# Fitting a nanobody to a DUF35 protein

A cysteine flanked by glycines sits in a short loop of the target, a DUF35 domain-containing protein from candidate division MSBL1. Around it lie exposed backbone, a few basic side chains, a hydrophobic patch and a run of glutamates.

Target sequence: MEGIKCRGCGRLYVPPMMTCISCGSNEFDRVEFEGRGDIVTYTVIHVPPREYKNEAPYTVAIIELEEGAKVTGRVKGDPEKLAIGKSVKLLSEGKYYLFKLITN

Starting nanobody: DVQLVESGGGLVQPGGSLRLSCAYSGSVSGIVSEDWYRQAPGKERELVAGILRFKYSGADSTNYADSVKGRFTISRDSAKNTVYLQMNSLKPEDTAVYYCNAVQLIRREQYPYWGQGTQVTVSS

The predicted pose of the binder on its target:
């Protein structure tokens, strides 16, 4: 999973990021994230934007990656199995990030 | 708090080698990245090499500036709380102050820390 590191302070983000929130730098280096994290919050979308209308319902979540960067994506699967703090892994990138619960 | 102390800098001839060390101490849990930066006189600070610690796999992801690939190797020894930069085939353009940096994750917030720097001079 592509990440970026601020050249001024070393903070980590999921791109795009134009200006570092911490130090104000606009220069970043590319890094590789593991693609694993935890659900911070989520919601089920029943009435989506026009471009996604045939895909509803679907779950949108904020994921905190293990590296400390946050990303918005979808979580595949049954919404009844989701909870704040559950672990997920990245399945795909594209128009959006798609995650799934880590089954143990 | 995390404290970082660099060592191993010095004067070396072109083609020579040095190994920099960055010892970190204090409350060291939650460190997610350890990096080496450098700053030459009149230039901006640049990333030289970095480590990201993958929590789930336990592996490290490394990255290098194009100008040092194949010559420099970053590594860490978690038992000693130390990050190394092995610098081989040194060139005059590698002359700079080298800084170590770490990022610690506490309660979902990232906290960066810097060392004071160690001078590396490559000259005949």
């Amino acid at each position: 999973m592509e990440g970026i590191k601020c050249r001024g302070c070393g903070r980590l983000y999921v791109p795009p990021m134009m200006t570092c929130i911490s130090c104000g730098s606009n220069e970043f280096d590319r890094v590789e994230f593991e693609g694993r994290g935890d659900i911070v919050t989520y919601t089920v979308i029943h009435v989506p934007p026009r471009e996604y209308k045939n895909e509803a319902p679907y779950t949108v979540a904020i994921i905190e990656l293990e590296e400390g960067a946050k990303v918005t994506g979808r979580v595949k699967g049954d919404p009844e199995k989701l909870a704040i703090g559950k672990s997920v892994k990245l399945l795909s990138e594209g128009k959006y990030y798609l995650f799934k619960l880590i089954t143990n | 708090d995390v404290q970082l102390v660099e060592s191993g800098g010095g004067l070396v001839q072109p083609g020579g080698s040095l190994r920099l060390s960055c010892a970190y101490s204090g409350s060291v849990s939650g460190i997610v990245s350890e990096d080496w930066y450098r700053q030459a006189p009149g230039k901006e600070r640049e990333l030289v090499a970095g480590i990201l610690r993958f929590k789930y796999s336990g592996a490290d992801s490394t990255n290098y500036a194009d100008s040092v690939k194949g010559r420099f190797t970053i590594s860490r020894d978690s038992a000693k709380n130390t990050v190394y930069l092995q610098m081989n085939s040194l060139k005059p353009e590698d002359t700079a102050v080298y800084y170590c940096n770490a990022v610690q994750l506490i309660r979902r917030e990232q906290y960066p820390y810097w060392g004071q720097g160690t001078q590396v001079t490559v000259s005949s």

All structures and binding outcomes here were predicted by a model, and none was measured in an experiment. Residues are numbered sequentially along each chain, not by an antibody scheme.

In the starting nanobody, the first working design, Asn101, Pro112 and Trp114 met that target cysteine, Cys9. Among the binder's variable loops, CDR1 reached target Lys5, CDR2 lay against target Glu34 and Glu66, and CDR3 stretched from the cysteine to target Glu64.

## 1. Val32Tyr, Ser33Ile and Ser57Thr

Together, Val32Tyr, Ser33Ile and Ser57Thr were predicted to weaken binding sharply. Binder Val32 had only grazed target Leu12, Glu66 and Glu67, and binder Ser33 had grazed target Lys5. Binder Ser57 had hydrogen-bonded to target Glu34. The mutant could not be placed reliably, leaving the cause unclear.

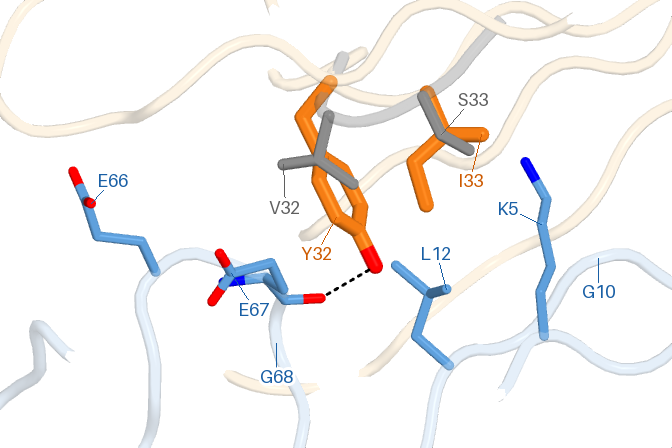
Val32Tyr and Ser33Ile, with old side chains in gray, new ones in orange, and target residues including Lys5, Leu12 and Glu67 in blue. Only one of the repeated predictions is pictured each time, with dashes for its possible hydrogen bonds; the text follows the consensus of the predictions, so the two can differ.

## 2. Val32Tyr

Val32Tyr alone scored far below the working design. With no dependable pose, one can only infer that the ring was hard to accommodate near target Leu12, Glu66 and Glu67 while the rest of the binder stayed unchanged.

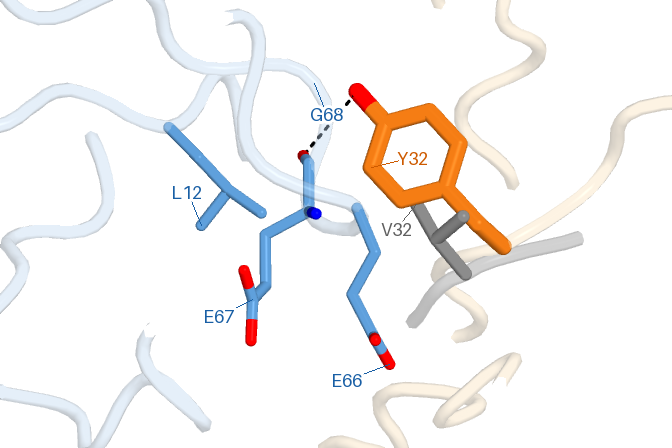
Val32Tyr beside target Leu12, Glu66, Glu67 and Gly68.

## 3. Phe54Leu, Ser57Thr and Pro112Val

The combination of Phe54Leu, Ser57Thr and Pro112Val was computed to be unfavorable. Binder Phe54 had covered target Glu32, Phe33 and Glu34, whereas the smaller leucine reached only Glu34. Binder Thr57 lost serine's hydrogen bonds to that glutamate, and neighboring Tyr56 lost its own. Binder Val112 kept target Cys9 and added Arg11, but the looser CDR2 may have outweighed any benefit.

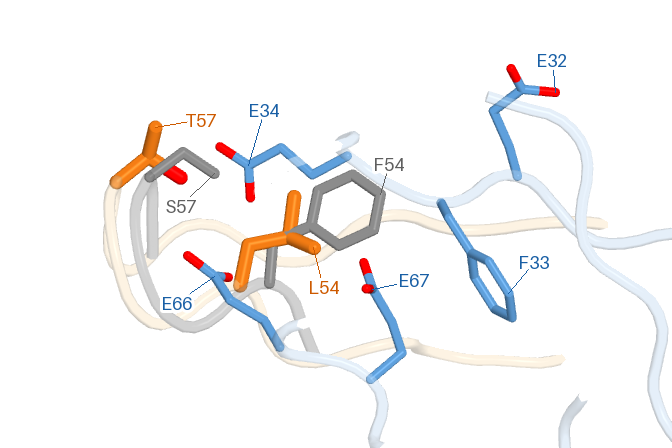
Phe54Leu and Ser57Thr with target Glu32, Phe33 and Glu34.

## 4. Ser57Leu

Ser57Leu was predicted to diminish binding. The binder's serine had held target Glu34 through both backbone and side chain. Leucine has no hydroxyl to offer, a plausible cost, although the new pose was too uncertain to confirm it.

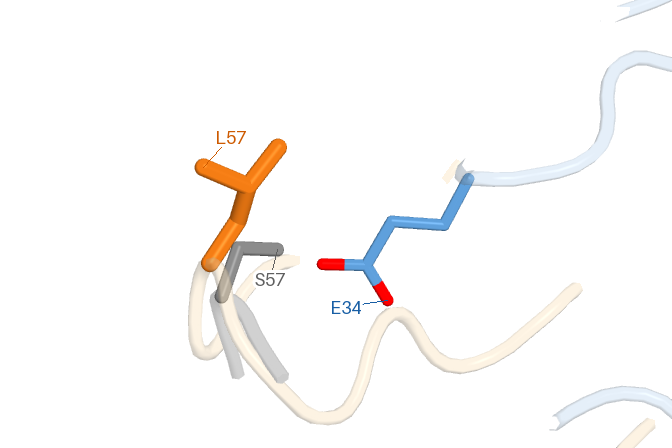
Ser57Leu next to target Glu34.

## 5. Phe54Leu, Ser57Leu and Leu105Ile

A mutant carrying Phe54Leu, Ser57Leu and Leu105Ile was much less likely to bind, by the model. It gave up the ring and hydroxyl that had met target Glu34 and reshaped the side chain resting on target Gly68. No trustworthy complex emerged to show which change mattered most.

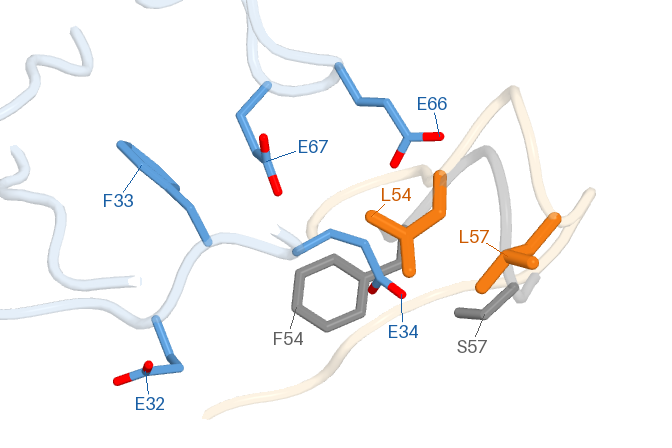
Phe54Leu and Ser57Leu near target Glu32, Phe33 and Glu34.

## 6. Val32Ile, Phe54Asp and Tyr56His

Val32Ile, Phe54Asp and Tyr56His were computed to be strongly unfavorable as a set. Binder Tyr56 had leaned on target Arg36 while its backbone bonded to target Glu34 and Glu66. An aspartate at binder position 54 might be repelled by those glutamates, but there was no reliable pose to check.

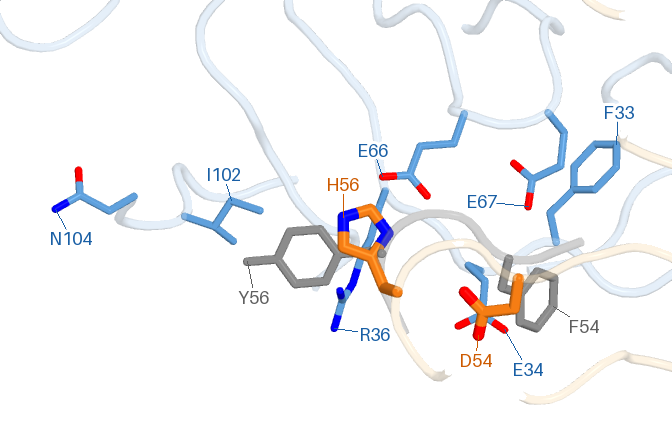
Tyr56His and Phe54Asp among target Phe33, Glu34, Arg36 and Glu66.

## 7. Ser33Tyr

Ser33Tyr scored below the working design. Where serine had hardly reached the target, tyrosine pressed against its Lys5 and Leu12. However, binder Leu52 left the hydrophobic patch of target Leu12, Val31 and Phe33 for Glu67. The ring seems to have won its contacts by displacing a useful neighbor.

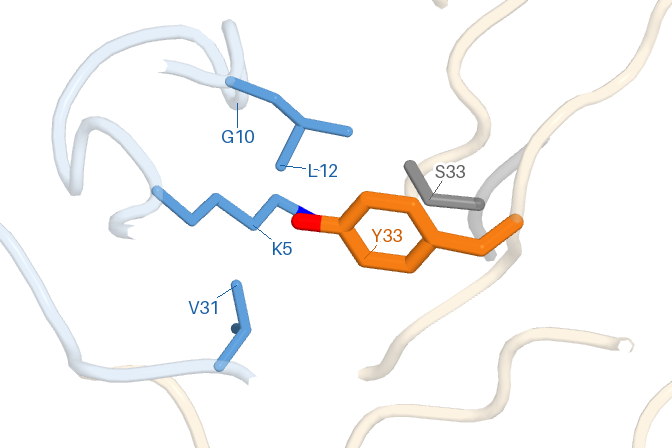
Ser33Tyr with target Lys5, Gly10, Leu12 and Val31.

## 8. Lys55Tyr, Tyr56Leu and Arg108Phe

Combining Lys55Tyr, Tyr56Leu and Arg108Phe was predicted to diminish binding greatly. Binder Lys55 had lain against target Glu66, and binder Arg108 had formed a salt bridge with target Glu64. The mutant's placement was unresolved, but removing positive charges probably suited this acidic surface poorly.

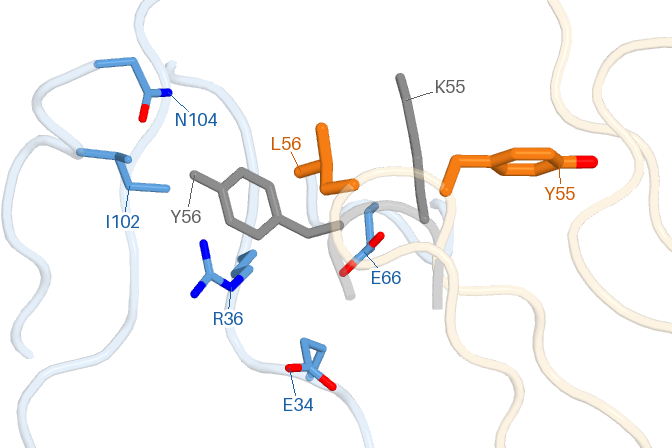
Tyr56Leu and Lys55Tyr near target Glu34, Arg36 and Glu66.

## 9. Leu52Phe

Leu52Phe made the nanobody far less likely to bind, by the model. Leucine had nestled against target Leu12, Val31 and Phe33. Phenylalanine is also hydrophobic, so its larger, rigid shape was the likelier problem, though the model settled on no clear pose.

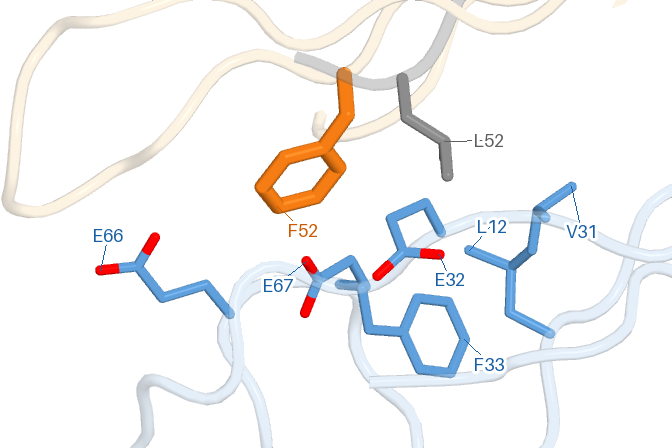
Leu52Phe beside target Leu12, Val31 and Phe33.

## 10. Ser57Tyr, Glu109Thr and Gln110Phe

With Ser57Tyr, Glu109Thr and Gln110Phe, the mutant scored far below the working design, still the starting sequence. Binder Glu109 had only brushed target Arg11, but binder Gln110 had hydrogen-bonded to the backbone of target Leu12 and Gly68. A phenyl ring cannot make those bonds. That loss is one possible cause, as no convincing structure resulted.

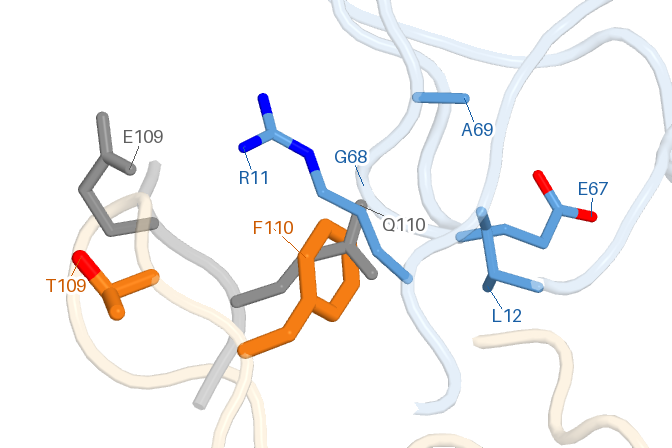
Gln110Phe and Glu109Thr with target Arg11, Leu12 and Gly68.

## 11. Val32Tyr, Leu105Ile and Pro112Ile

Together, Val32Tyr, Leu105Ile and Pro112Ile were predicted to strengthen binding, and this mutant became the working design. Binder Tyr32 settled on target Leu12, binder Ile105 met target Glu67 instead of Gly68, and binder Ile112 touched target Arg11 as well as Cys9. Glutamate and arginine have carbon stems that can support such nonpolar neighbors.

The pose shifted too. Binder Tyr37 moved its hydrogen bond from the backbone of target Cys6 to that of Arg7, and binder Leu52 reached target Lys5. Since Val32Tyr alone had fared badly, its companions apparently helped accommodate it, but no single replacement can take the credit.

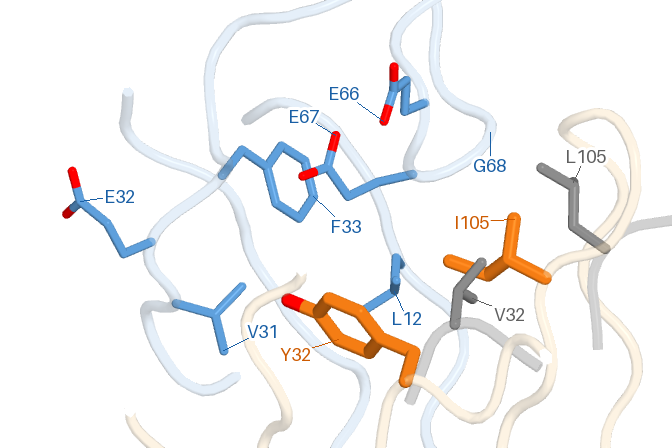
Val32Tyr and Leu105Ile among target Leu12, Glu66, Glu67 and Gly68.

## 12. Glu109Arg

Glu109Arg was predicted to boost binding and was carried into the working design. Neither side chain touched the target steadily, and some contacts elsewhere disappeared, including that of binder Phe54 with target Glu34. The contacts therefore do not explain the gain. Reversing the charge may have improved longer-range attraction to the target's glutamates.

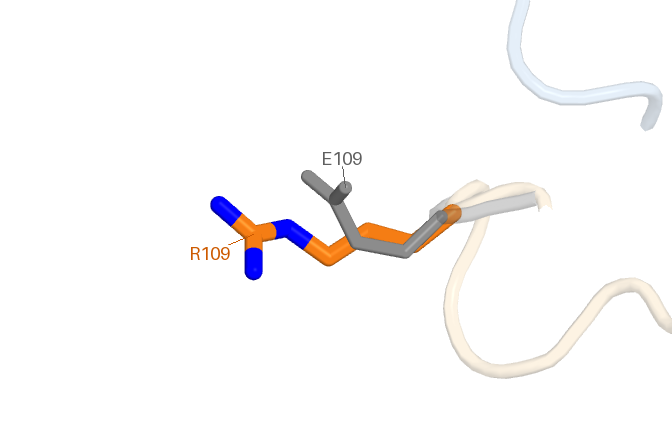
Glu109Arg, with no target residue close enough to be drawn.

## 13. Asp35Gly

Asp35Gly was computed to be highly unfavorable relative to the new working design. Lacking a side chain, glycine lost the salt bridge to target Lys5, and binder Tyr37 let go of the backbone of target Arg7 and Cys9. Binder Ser33 picked up a hydrogen bond to the lysine, apparently a poor substitute for a charged partner.

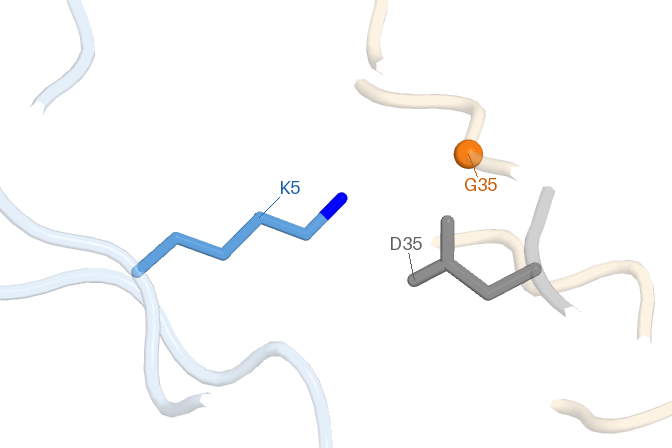
Asp35Gly next to target Lys5.

## 14. Asn101His

Asn101His was predicted to weaken binding. Histidine kept the hydrogen bond to the backbone of target Cys9 and added contact with Gly10. Yet binder Tyr37 lost its bonds to target Arg7 and Cys9, suggesting that the bulkier ring disturbed the fit around the loop.

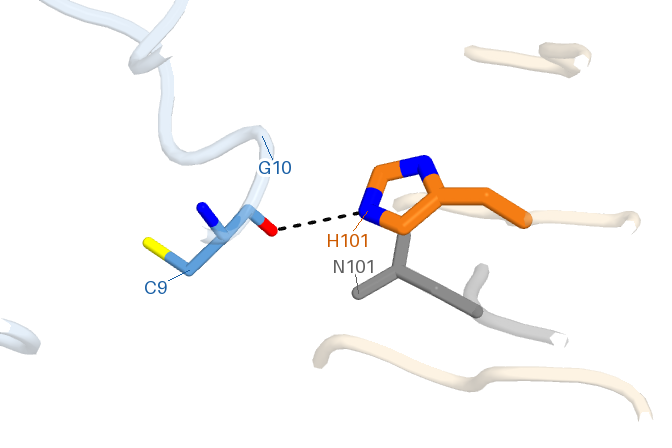
Asn101His beside target Cys9 and Gly10.

## 15. Ile105Leu

Ile105Leu, a return to the original residue, scored far below the working design. Isoleucine had rested on target Glu67, while leucine merely skimmed Glu66, and binder Tyr37 again lost backbone bonds. The two side chains are isomers, so branching close to the backbone probably mattered in the shifted pose.

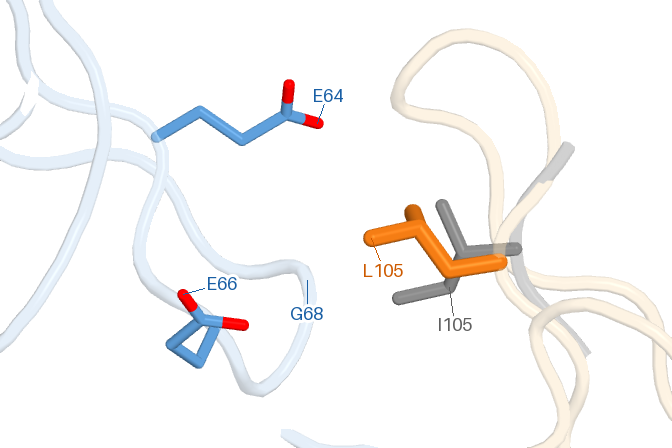
Ile105Leu with target Glu64, Glu66 and Gly68, the old binder laid onto the new pose.

## 16. Phe54Lys, Tyr56Phe and Val103Pro

The mutant with Phe54Lys, Tyr56Phe and Val103Pro was less likely to bind, by the model. Binder Tyr56 had by now no stable target contact, whereas Phe56 met target Leu12, Phe33 and Glu67 and bonded backbone to backbone with Glu32. But binder Lys54 lost phenylalanine's contact with target Glu67, binder Pro103 scarcely reached target Gly10, and binder Asn101 lost its bond to target Cys9. These losses seem to have outweighed the gains.

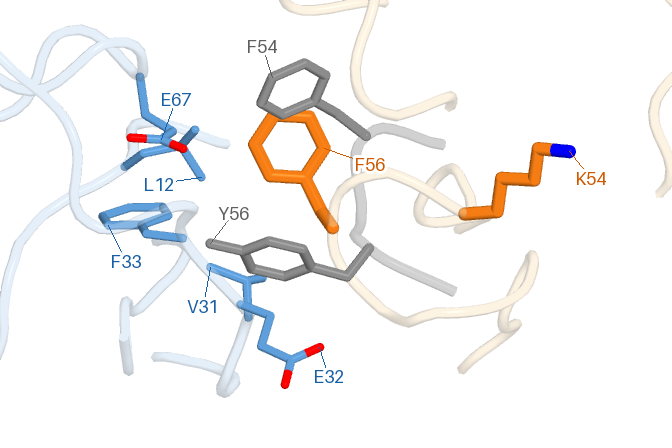
Tyr56Phe and Phe54Lys near target Leu12, Glu32, Phe33 and Glu67, the old binder overlaid on the new pose.

## 17. Ser33Trp, Arg108Tyr and Ile112Leu

Ser33Trp, Arg108Tyr and Ile112Leu were jointly predicted to weaken binding severely. Binder Arg108 had formed a salt bridge with target Asp38, bonded to the backbone of Glu64 and lain along Glu64, Leu65 and Glu66. Tyrosine retained only the packing against Glu64, a likely contributor to the drop. Binder Trp33 covered target Lys5, Leu12 and Val31 as binder Leu52 lost that lysine, while binder Leu112 kept isoleucine's partners.

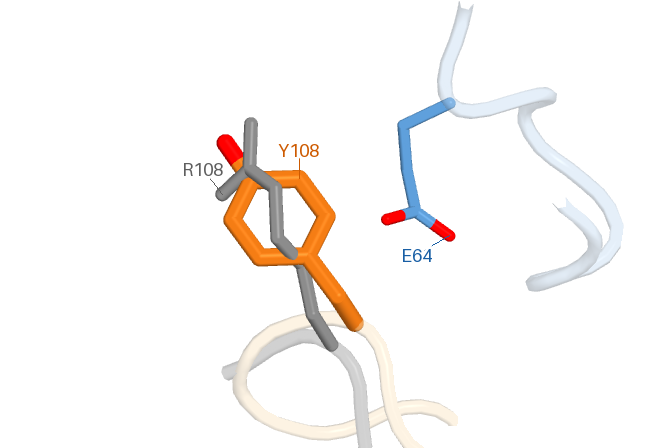
Arg108Tyr beside target Glu64, the old binder superimposed on the new pose.

## The resulting design

The best design was mutant 12, carrying Val32Tyr, Leu105Ile, Glu109Arg and Pro112Ile. It scored far above the start, and its interface was predicted with moderate confidence.

Final sequence: DVQLVESGGGLVQPGGSLRLSCAYSGSVSGIYSEDWYRQAPGKERELVAGILRFKYSGADSTNYADSVKGRFTISRDSAKNTVYLQMNSLKPEDTAVYYCNAVQIIRRRQYIYWGQGTQVTVSS

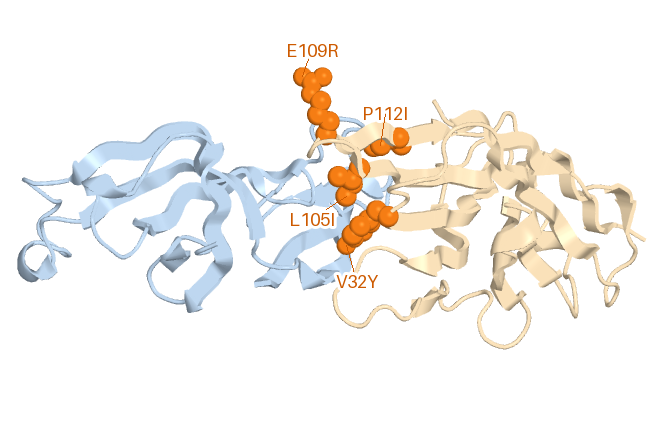
The final complex, with the target in pale blue, the binder in pale orange and the side chains that differ from the start as orange spheres.

## What this target wants from a binder

The predictions favored hydrogen bonds to the backbone of the target's cysteine loop, supplied by binder Tyr37, Arg45 and Asn101, with nonpolar Val103, Ile112 and Trp114 packed around them. Every mutant made from the best design lost a bond to target Cys9 and scored below it.

They also favored complementary charges: an acid at binder position 35 for target Lys5, arginine at 108 for target Asp38 and the Glu64 stretch, and arginine over glutamate at 109. Target Leu12 was met by binder Tyr32 and the hydrogen-bonding Gln110, and target Glu67 by binder Phe54 and the beta-branched Ile105. Tyr32 was favored only in designs that also had Ile105 and Ile112.

The model argued against large rings at binder positions 33 and 52, histidine at 101, and removing the charged anchors. In the starting pose it also disfavored every mutant that replaced binder Ser57. New contacts were often a poor trade when they came at the cost of a neighbor's packing or hydrogen bonds.